# Editing a nanobody against a HicB family antitoxin

The target is a type II toxin-antitoxin system HicB family antitoxin: MKLTVDIHKGEKFFIARVPELGVTTQGKTRQEAKKNLKEAVQLHLESMVEYMIEKGNVKFSNNRVISLSK

The starting binder is a nanobody, numbered sequentially along its chain: DVQLVESGGGLVQAGGSLRLSCAASGFTFSDSAMYWGRQAPGKGREWVSGIRPDGSPIAYASSVKGRFTISRDNAKNTLYLQMNNLKPEDTALYYCVKETLEDDDDEDEFRYFLYWGQGTQVTVSS

The two are predicted to dock like this:
């Protein structure tokens, strides 16, 4: 699964976002903002998998991709 | 190359115990969250449990809580699942799973995917 990375400069900091997950971070540089974003996305995905384990509401679309049911 | 090789499956009577192992290579095992999944006959794949790099459990499926224990040995690059008080509904092909999030520095994207082993069969007879 590809996750979109959107990075732009705000007033004081670079703003980095993965819109598919609603995760946003910032950093002093583009690279720092993207690094912070990767860390935040990793934690978000771990929380999603924790939820799926507990609720059992997950269908796999293939061997390499998690498919979320709504 | 990521390799995940499960072992320890077999035929066991209801109420019995098994310990599954997963030998991992091709990545830094101690930095990766690891998971067990399973697929029962005629059903889709489901998550069973997960464990953080530091060895703390993430979660257990409600159907296995109190009966299964996930653990890891980072020195041996090995993931474990202790299965106690086994039931016929635990019959499934059990998979070791690695979560991967890759950063493509040349593109504005992350790539998220799972590596699955070939699985080890657990069959619980009544």
């Amino acid at each position: 699964m590809k996750l979109t990375v959107d990075i732009h400069k705000g007033e004081k900091f670079f703003i980095a976002r993965v819109p598919e997950l609603g995760v946003t971070t910032q950093g002093k540089t583009r690279q720092e903002a993207k690094k912070n974003l990767k860390e935040a996305v990793q934690l978000h995905l771990e929380s999603m998998v924790e939820y799926m384990i507990e609720k059992g509401n997950v269908k796999f679309s293939n061997n390499r991709v998690i498919s979320l049911s709504k | 190359d990521v390799q995940l090789v499960e072992s320890g499956g077999g035929l066991v009577q209801a109420g019995g115990s098994l310990r599954l192992s997963c030998a991992a290579s091709g990545f830094t095992f101690s930095d990766s969250a690891m998971y067990w999944g399973r697929q029962a006959p005629g059903k889709g794949r489901e998550w069973v449990s997960g464990i953080r790099p530091d060895g703390s459990p993430i979660a257990y499926a409600s159907s296995v809580k109190g009966r299964f224990t996930i653990s890891r040995d980072n020195a041996k690059n090995t993931l474990y699942l202790q299965m106690n008080n086994l039931k016929p509904e635990d019959t499934a092909l059990y998979y070791c799973v690695k979560e991967t999030l890759e950063d493509d520095d040349d593109e504005d994207e992350f790539r998220y995917f799972l590596y699955w082993g070939q699985g080890t069969q657990v069959t619980v007879s009544s």

All structures and effects on binding come from computer prediction, not from measurement.

## Trial 1: Phe110Leu

The binder's Phe110, in CDR3, lies among target Leu3, Val5, Val18, Lys34, Leu37, Lys38 and Val41, with a backbone hydrogen bond to Leu3. Against this target, the Phe110Leu variant is predicted to be a worse binder than the starting design, which remains the working design. Leucine keeps the backbone bond but reaches only Leu3, Val5 and Val41. It is probably too small to fill this largely hydrophobic pocket.

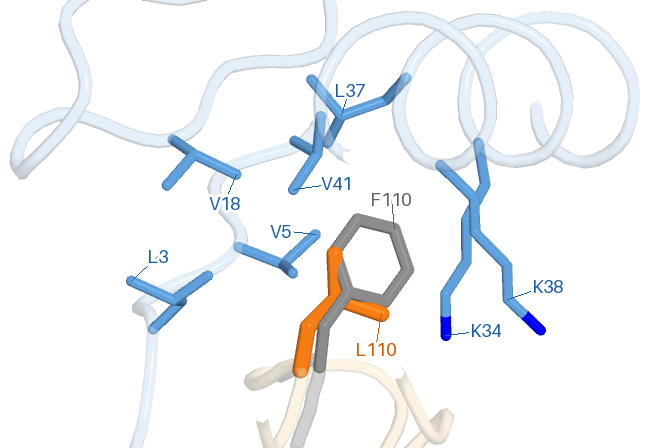
Phe110Leu among target Leu3, Val5, Val18 and Val41, with the old side chain gray, the new one orange and target residues blue. Dashes in these pictures mark polar contacts in a single prediction; the description keeps to bonds found in a majority of the models.

## Trial 2: Tyr35Leu

The binder's Tyr35, in CDR1, rests against Val49 and Ile53 on a target helix. With leucine here, the nanobody is expected to bind as before, and tyrosine stays. Leucine only grazes those two residues, which suggests that close packing here adds little.

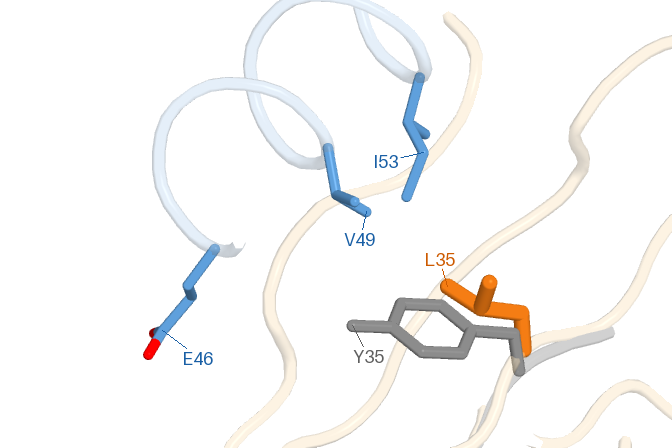
Tyr35Leu beside target Glu46, Val49 and Ile53.

## Trial 3: Leu114Asp

The binder's Leu114, in CDR3, brushes target Phe60 and Ile66. Compared with the working design, the aspartate variant is predicted to be an equally good binder, and it is not kept. Aspartate makes no lasting target contact, so leucine was probably contributing little.

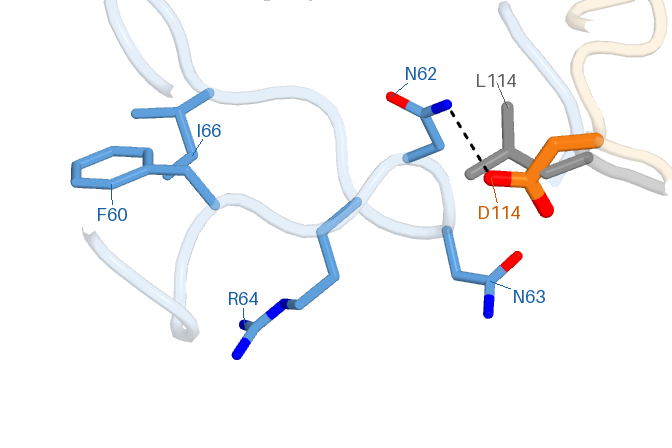
Leu114Asp near target Phe60, Asn63 and Ile66.

## Trial 4: Leu114Phe

The same lightly engaged binder leucine becomes phenylalanine. This variant is modelled as a better binder and becomes the working design. The ring only skims target Val49, while binder Arg52 gains contact with target Glu46 and binder Asp105 forms a salt bridge with target Lys34. The benefit may be indirect, through the way CDR3 settles.

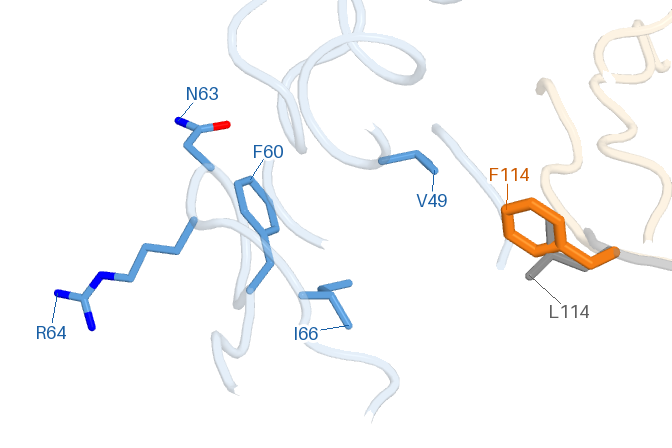
Leu114Phe near target Val49, Phe60 and Ile66.

## Trial 5: Leu101Ile + Asp105Lys + Tyr112Phe

In the binder's CDR3, Leu101 touches target Lys38, Val41 and Gln42, and Asp105 pairs with target Lys34. Tyr112 lies against target Met1 and Leu45, with a backbone bond to Met1. With all three edits, the nanobody is predicted to bind far less readily, and they are dropped.

Ile101 and Phe112 stay engaged, but Lys105 loses contact, and target Lys34 also loses its salt bridge to binder Asp103. Placing a positive charge near target lysines is a plausible cause, though no edit is isolated.

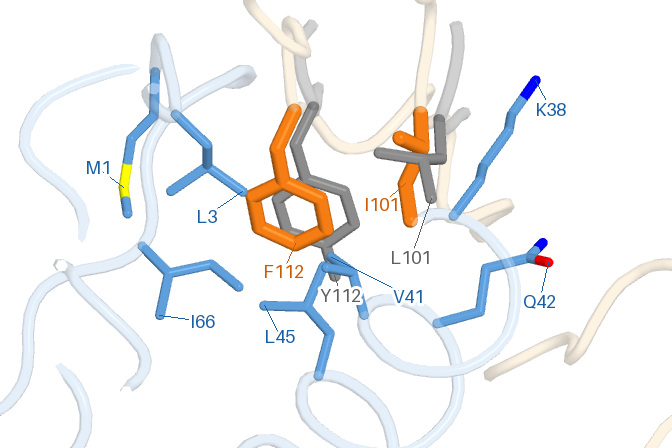
Leu101Ile and Tyr112Phe with target Met1, Lys38, Val41, Gln42 and Leu45.

## Trial 6: Gly50Phe + Arg52Asp + Leu101Ile

In the binder's CDR2, Gly50 grazes target Ile53 and Arg52 forms a salt bridge with target Glu46. Binder Leu101 meets target Lys38, Val41 and Gln42. Next to the working design, this variant is computed to be the weaker binder and is set aside.

Ile101 keeps the same neighbours, Phe50 meets target Glu46 and Glu50, and Asp52 loses contact. Binder Glu99 also ends up close to target Glu46. Trading attraction for repulsion at this acidic patch may explain the result, although the edits cannot be separated.

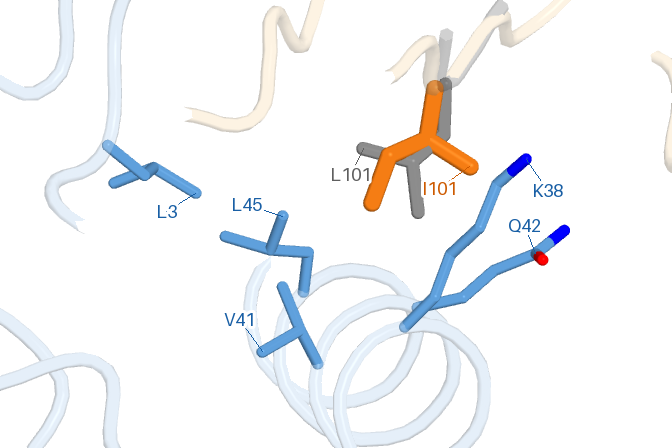
Leu101Ile beside target Lys38, Val41, Gln42 and Leu45.

## Trial 7: Tyr35Phe + Asp103Arg + Glu109Tyr

Binder Tyr35 contacts target Val49 and Ile53, binder Asp103 forms a salt bridge with target Lys34, and binder Glu109 leans on target Lys2. The variant is predicted to be a worse binder than the working design and is discarded. Phe35 and Tyr109 retain their neighbours, but Arg103 disengages, and binder Asp108 loses its salt bridge to target Arg30. Together, the edits probably leave CDR3 less suited to this basic surface.

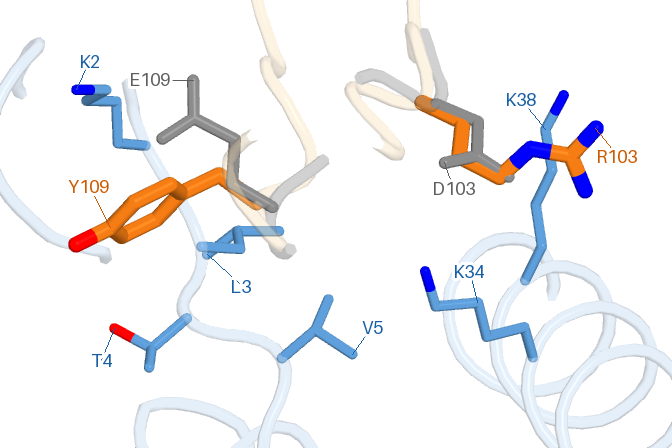
Glu109Tyr and Asp103Arg with target Lys2, Lys34 and Lys38.

## Trial 8: Tyr112Pro

Binder Tyr112 touches target Met1 and Leu45 and bonds to the Met1 backbone. With proline, the nanobody is expected to bind about as readily as before, so tyrosine stays. Proline has no amide hydrogen to donate, and the backbone bond disappears. Its ring nestles against target Met1, Leu3 and Leu45, which may compensate.

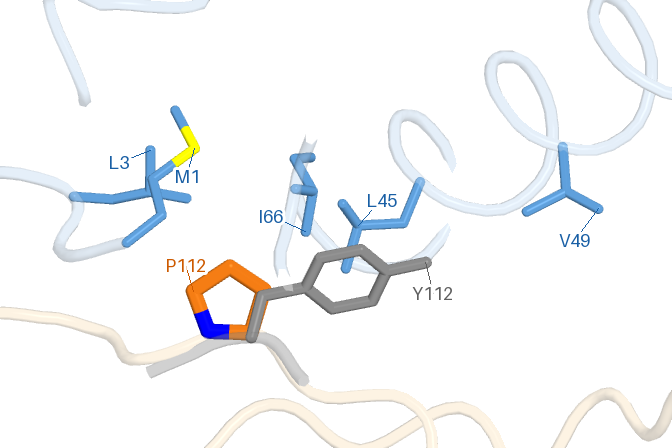
Tyr112Pro beside target Met1, Leu3 and Leu45.

## Trial 9: Phe114Ile

Binder Phe114 makes glancing contact with target Val49. Relative to the working design, the isoleucine variant is predicted to be the weaker binder, and phenylalanine is retained. Ile114 has no stable target contact, and target Glu46 loses its salt bridge to binder Arg52 while coming close to binder Glu99. With leucine and aspartate also less favored, the aromatic ring seems to matter, perhaps by positioning its surroundings.

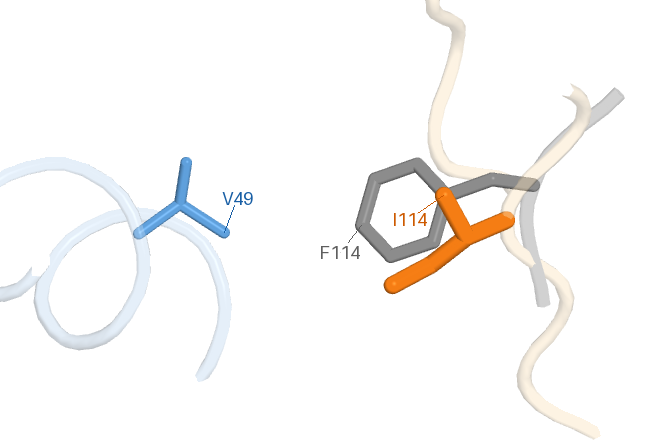
Phe114Ile near target Val49.

## Trial 10: Phe110Val + Arg111Trp + Phe114Ser

Binder Phe110 fills the pocket around target Val5, Val18 and Leu37. Binder Arg111 brushes target Met1 and Lys2, and binder Phe114 skims target Val49. The variant is modelled as a far worse binder and is rejected. No reliable bound arrangement emerges, so its contacts cannot be read. Losing both phenylalanines is a likely cause, since replacing either alone was unfavorable.

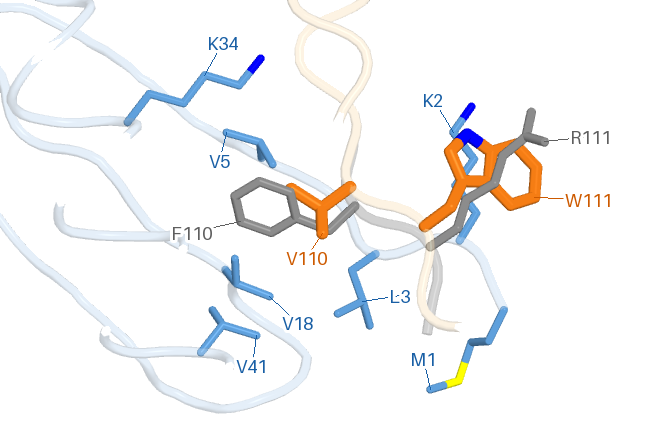
Phe110Val and Arg111Trp with target Met1, Lys2, Leu3, Val5 and Val18.

## Trial 11: Asp108Asn

Binder Asp108, in CDR3, makes a salt bridge with target Arg30 and a backbone bond with target Val5. After the edit, predicted binding is essentially unchanged, and aspartate stays. Asparagine keeps the backbone bond and hydrogen bonds to Arg30, so a neutral polar partner appears sufficient here.

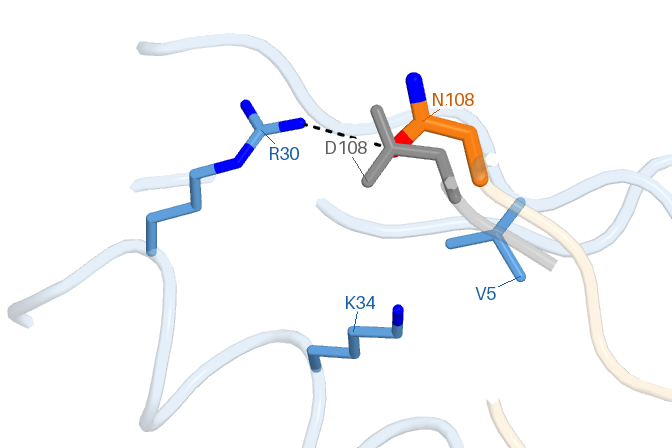
Asp108Asn with target Val5, Arg30 and Lys34.

## Trial 12: Ala33Asn

Binder Ala33, in CDR1, has no persistent contact with the target. Compared with the working design, the asparagine variant is predicted to be the stronger binder, and it takes over. Asn33 hydrogen bonds to target Glu46. Its amide probably supplies a donor that alanine's methyl group cannot, and the gain comes despite binder Asp105 losing its salt bridge to target Lys34.

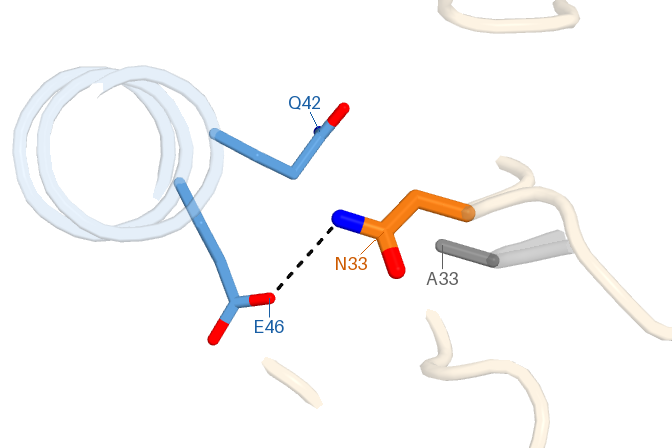
Ala33Asn beside target Gln42 and Glu46.

## Trial 13: Phe113Lys

Binder Phe113, in CDR3, makes no steady contact with the target in the working design. The lysine variant is computed to be a worse binder and is not kept. Lysine makes no lasting contact either, but the nanobody shifts on the target, and binder Trp47 loses touch with target Phe60. Phe113 may support the loop's shape, which direct contacts would not reveal.

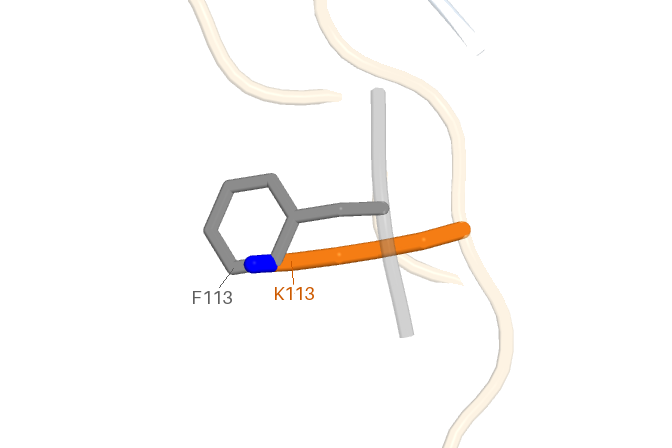
Phe113Lys, with no target residue close enough to be drawn.

## Trial 14: Glu107Ser + Asp108Glu + Glu109Asp

In the binder's CDR3, Glu107 grazes target Lys34, Asp108 bonds to target Arg30 and the Val5 backbone, and Glu109 rests on target Lys2. With these edits, the nanobody is predicted to bind more readily, and all three enter the working design.

Ser107 only brushes target Lys2. Glu108 keeps the Arg30 salt bridge and exchanges the Val5 bond for a backbone hydrogen bond to Lys34. Asp109 lies along target Lys2, Leu3 and Thr4, forming a salt bridge with Lys2 and a hydrogen bond to the Val5 backbone. The new side-chain lengths probably fit this strand edge better, though the credit belongs to the set.

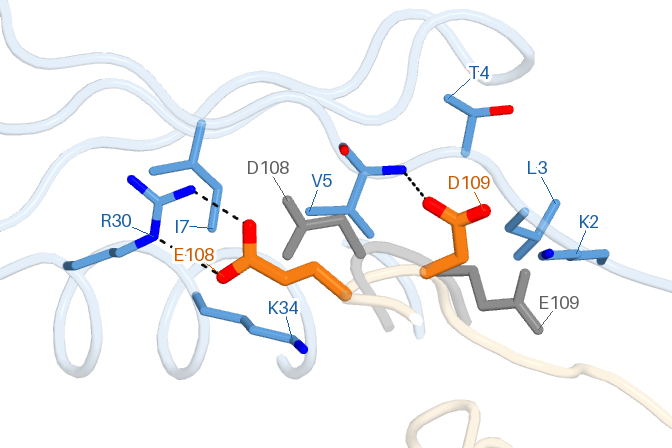
Glu109Asp and Asp108Glu with target Lys2, Thr4, Val5, Arg30 and Lys34.

## Trial 15: Asn33Lys + Glu108Asp + Asp109Glu

Binder Asn33 bonds to target Glu46, Glu108 to target Arg30 and Lys34, and Asp109 to target Lys2 and Val5. Against the working design, this variant is expected to be the weaker binder and is dropped.

Lys33 gains a salt bridge with Glu46, and Asp108 regains its Val5 bond, but Glu109 merely touches Lys2. Losing the polar bonds at position 109 would fit the previous trial, although Lys33 may share responsibility.

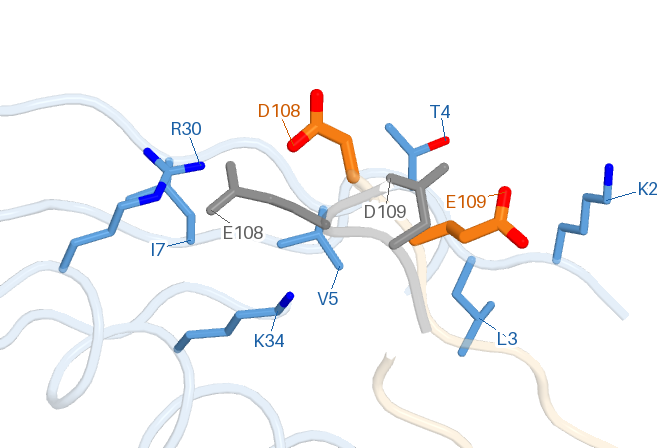
Asp109Glu and Glu108Asp with target Lys2, Thr4, Val5, Arg30 and Lys34.

## Trial 16: Tyr35Arg + Asp109Tyr + Arg111Tyr

Binder Tyr35 covers target Val49 and Ile53, Asp109 bonds to target Lys2 and Val5, and Arg111 skims target Met1. The variant is predicted to be a far worse binder, so the working design stands.

Tyr111 gains contact with target Lys2, Ser69 and Lys70, but Arg35 keeps only Val49. Tyr109 loses aspartate's polar bonds, and binder Glu108 lets go of target Arg30 and Lys34. Both the disrupted acidic segment and a charge beside hydrophobic residues could contribute.

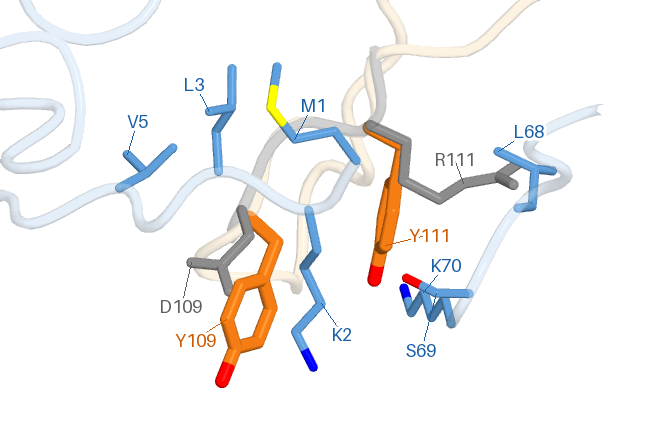
Asp109Tyr and Arg111Tyr with target Lys2, Val5, Ser69 and Lys70.

## Trial 17: Glu102Asp

Binder Glu102, in CDR3, only just reaches target Lys38. With aspartate, the nanobody is modelled as binding as before, and glutamate stays. The charge and the faint contact both persist, so length seems unimportant here.

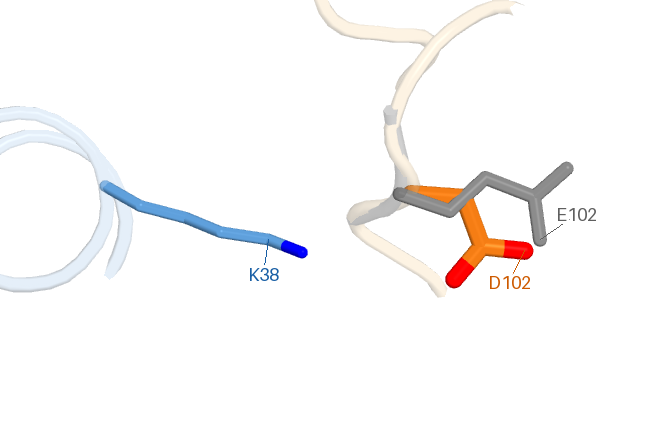
Glu102Asp near target Lys38.

## Trial 18: Glu99Leu

Binder Glu99, in CDR3, hydrogen bonds to target Gln42. Compared with the working design, the leucine variant is predicted to be an equally good binder and is not adopted. Leu99 settles against target Leu45, while binder Asn33 and Arg52 lose their bonds to target Glu46. Added hydrophobic contact may offset the lost polar bonds.

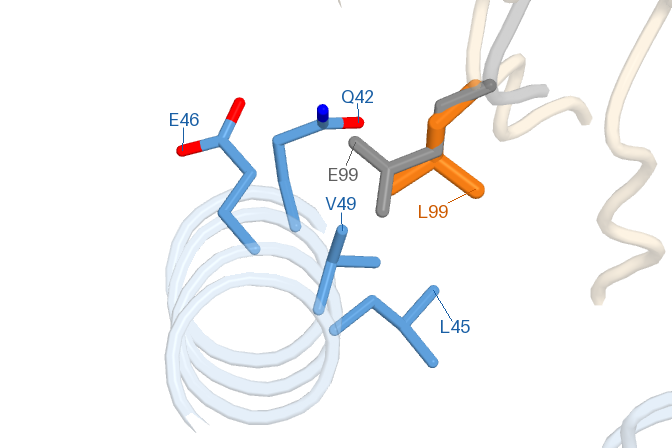
Glu99Leu among target Gln42, Leu45, Glu46 and Val49.

## Trial 19: Pro53Gly

Binder Pro53, in CDR2, has no sustained target contact. The glycine variant is computed to be about as good a binder as the working design, and proline stays. Glycine also remains clear of the target, and its extra flexibility appears to matter little.

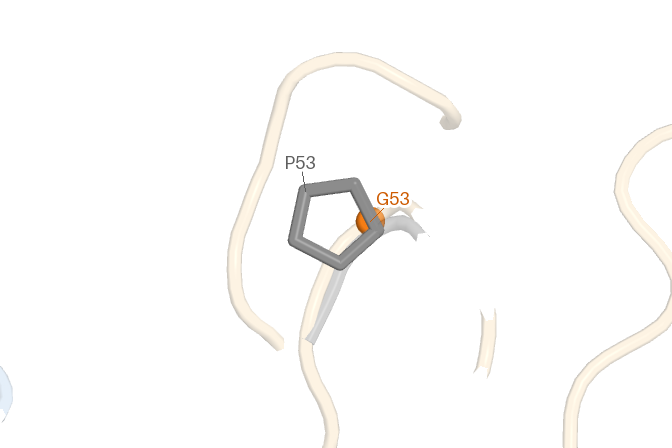
Pro53Gly, with no target residue close enough to be drawn.

## The final design

The best design carries Ala33Asn + Glu107Ser + Asp108Glu + Glu109Asp + Leu114Phe. It is predicted to bind far better than the starting design, with a confidently modelled interface.

Its sequence is: DVQLVESGGGLVQAGGSLRLSCAASGFTFSDSNMYWGRQAPGKGREWVSGIRPDGSPIAYASSVKGRFTISRDNAKNTLYLQMNNLKPEDTALYYCVKETLEDDDDSEDFRYFFYWGQGTQVTVSS

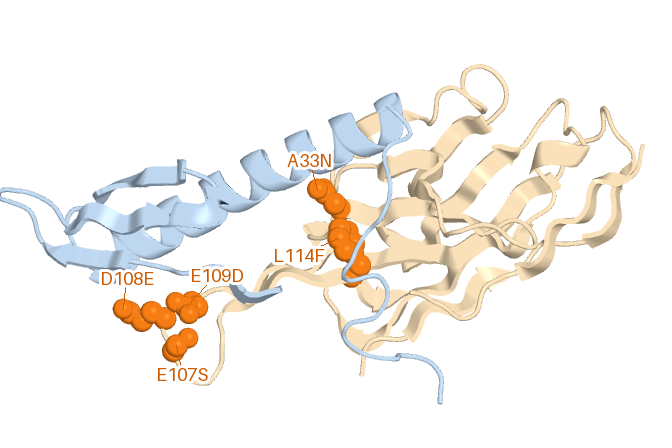
The final complex, with the target pale blue, the binder pale orange and side chains that differ from the start as orange spheres.

## What this target wants from a binder

The predictions favor a large aromatic side chain at binder position 110, in the pocket around target Val5, Val18 and Leu37, with a backbone bond to Leu3. Nonpolar surfaces at binder positions 101 and 112 cover target Val41, Leu45 and Met1, while binder Tyr35 and Trp47 meet target Ile53. Phenylalanine is also preferred at binder positions 113 and 114, which contact target Val65 and Phe60 in the final model and may help shape CDR3.

The target's basic surface suits an acidic CDR3, with Asp103 facing Lys38, Glu108 facing Arg30 and Asp109 facing Lys2. The evidence for these comes from combined edits, and a neutral amide can replace aspartate at 108. Target Glu46 suits hydrogen bond donors and positive charge, supplied by binder Asn33 and Arg52.

The predictions discourage shrinking binder Phe110 or replacing Phe113 or Phe114. Less certainly, they discourage positive charge at binder positions 35, 103 and 105, negative charge at 52, and side chains longer than aspartate at 109.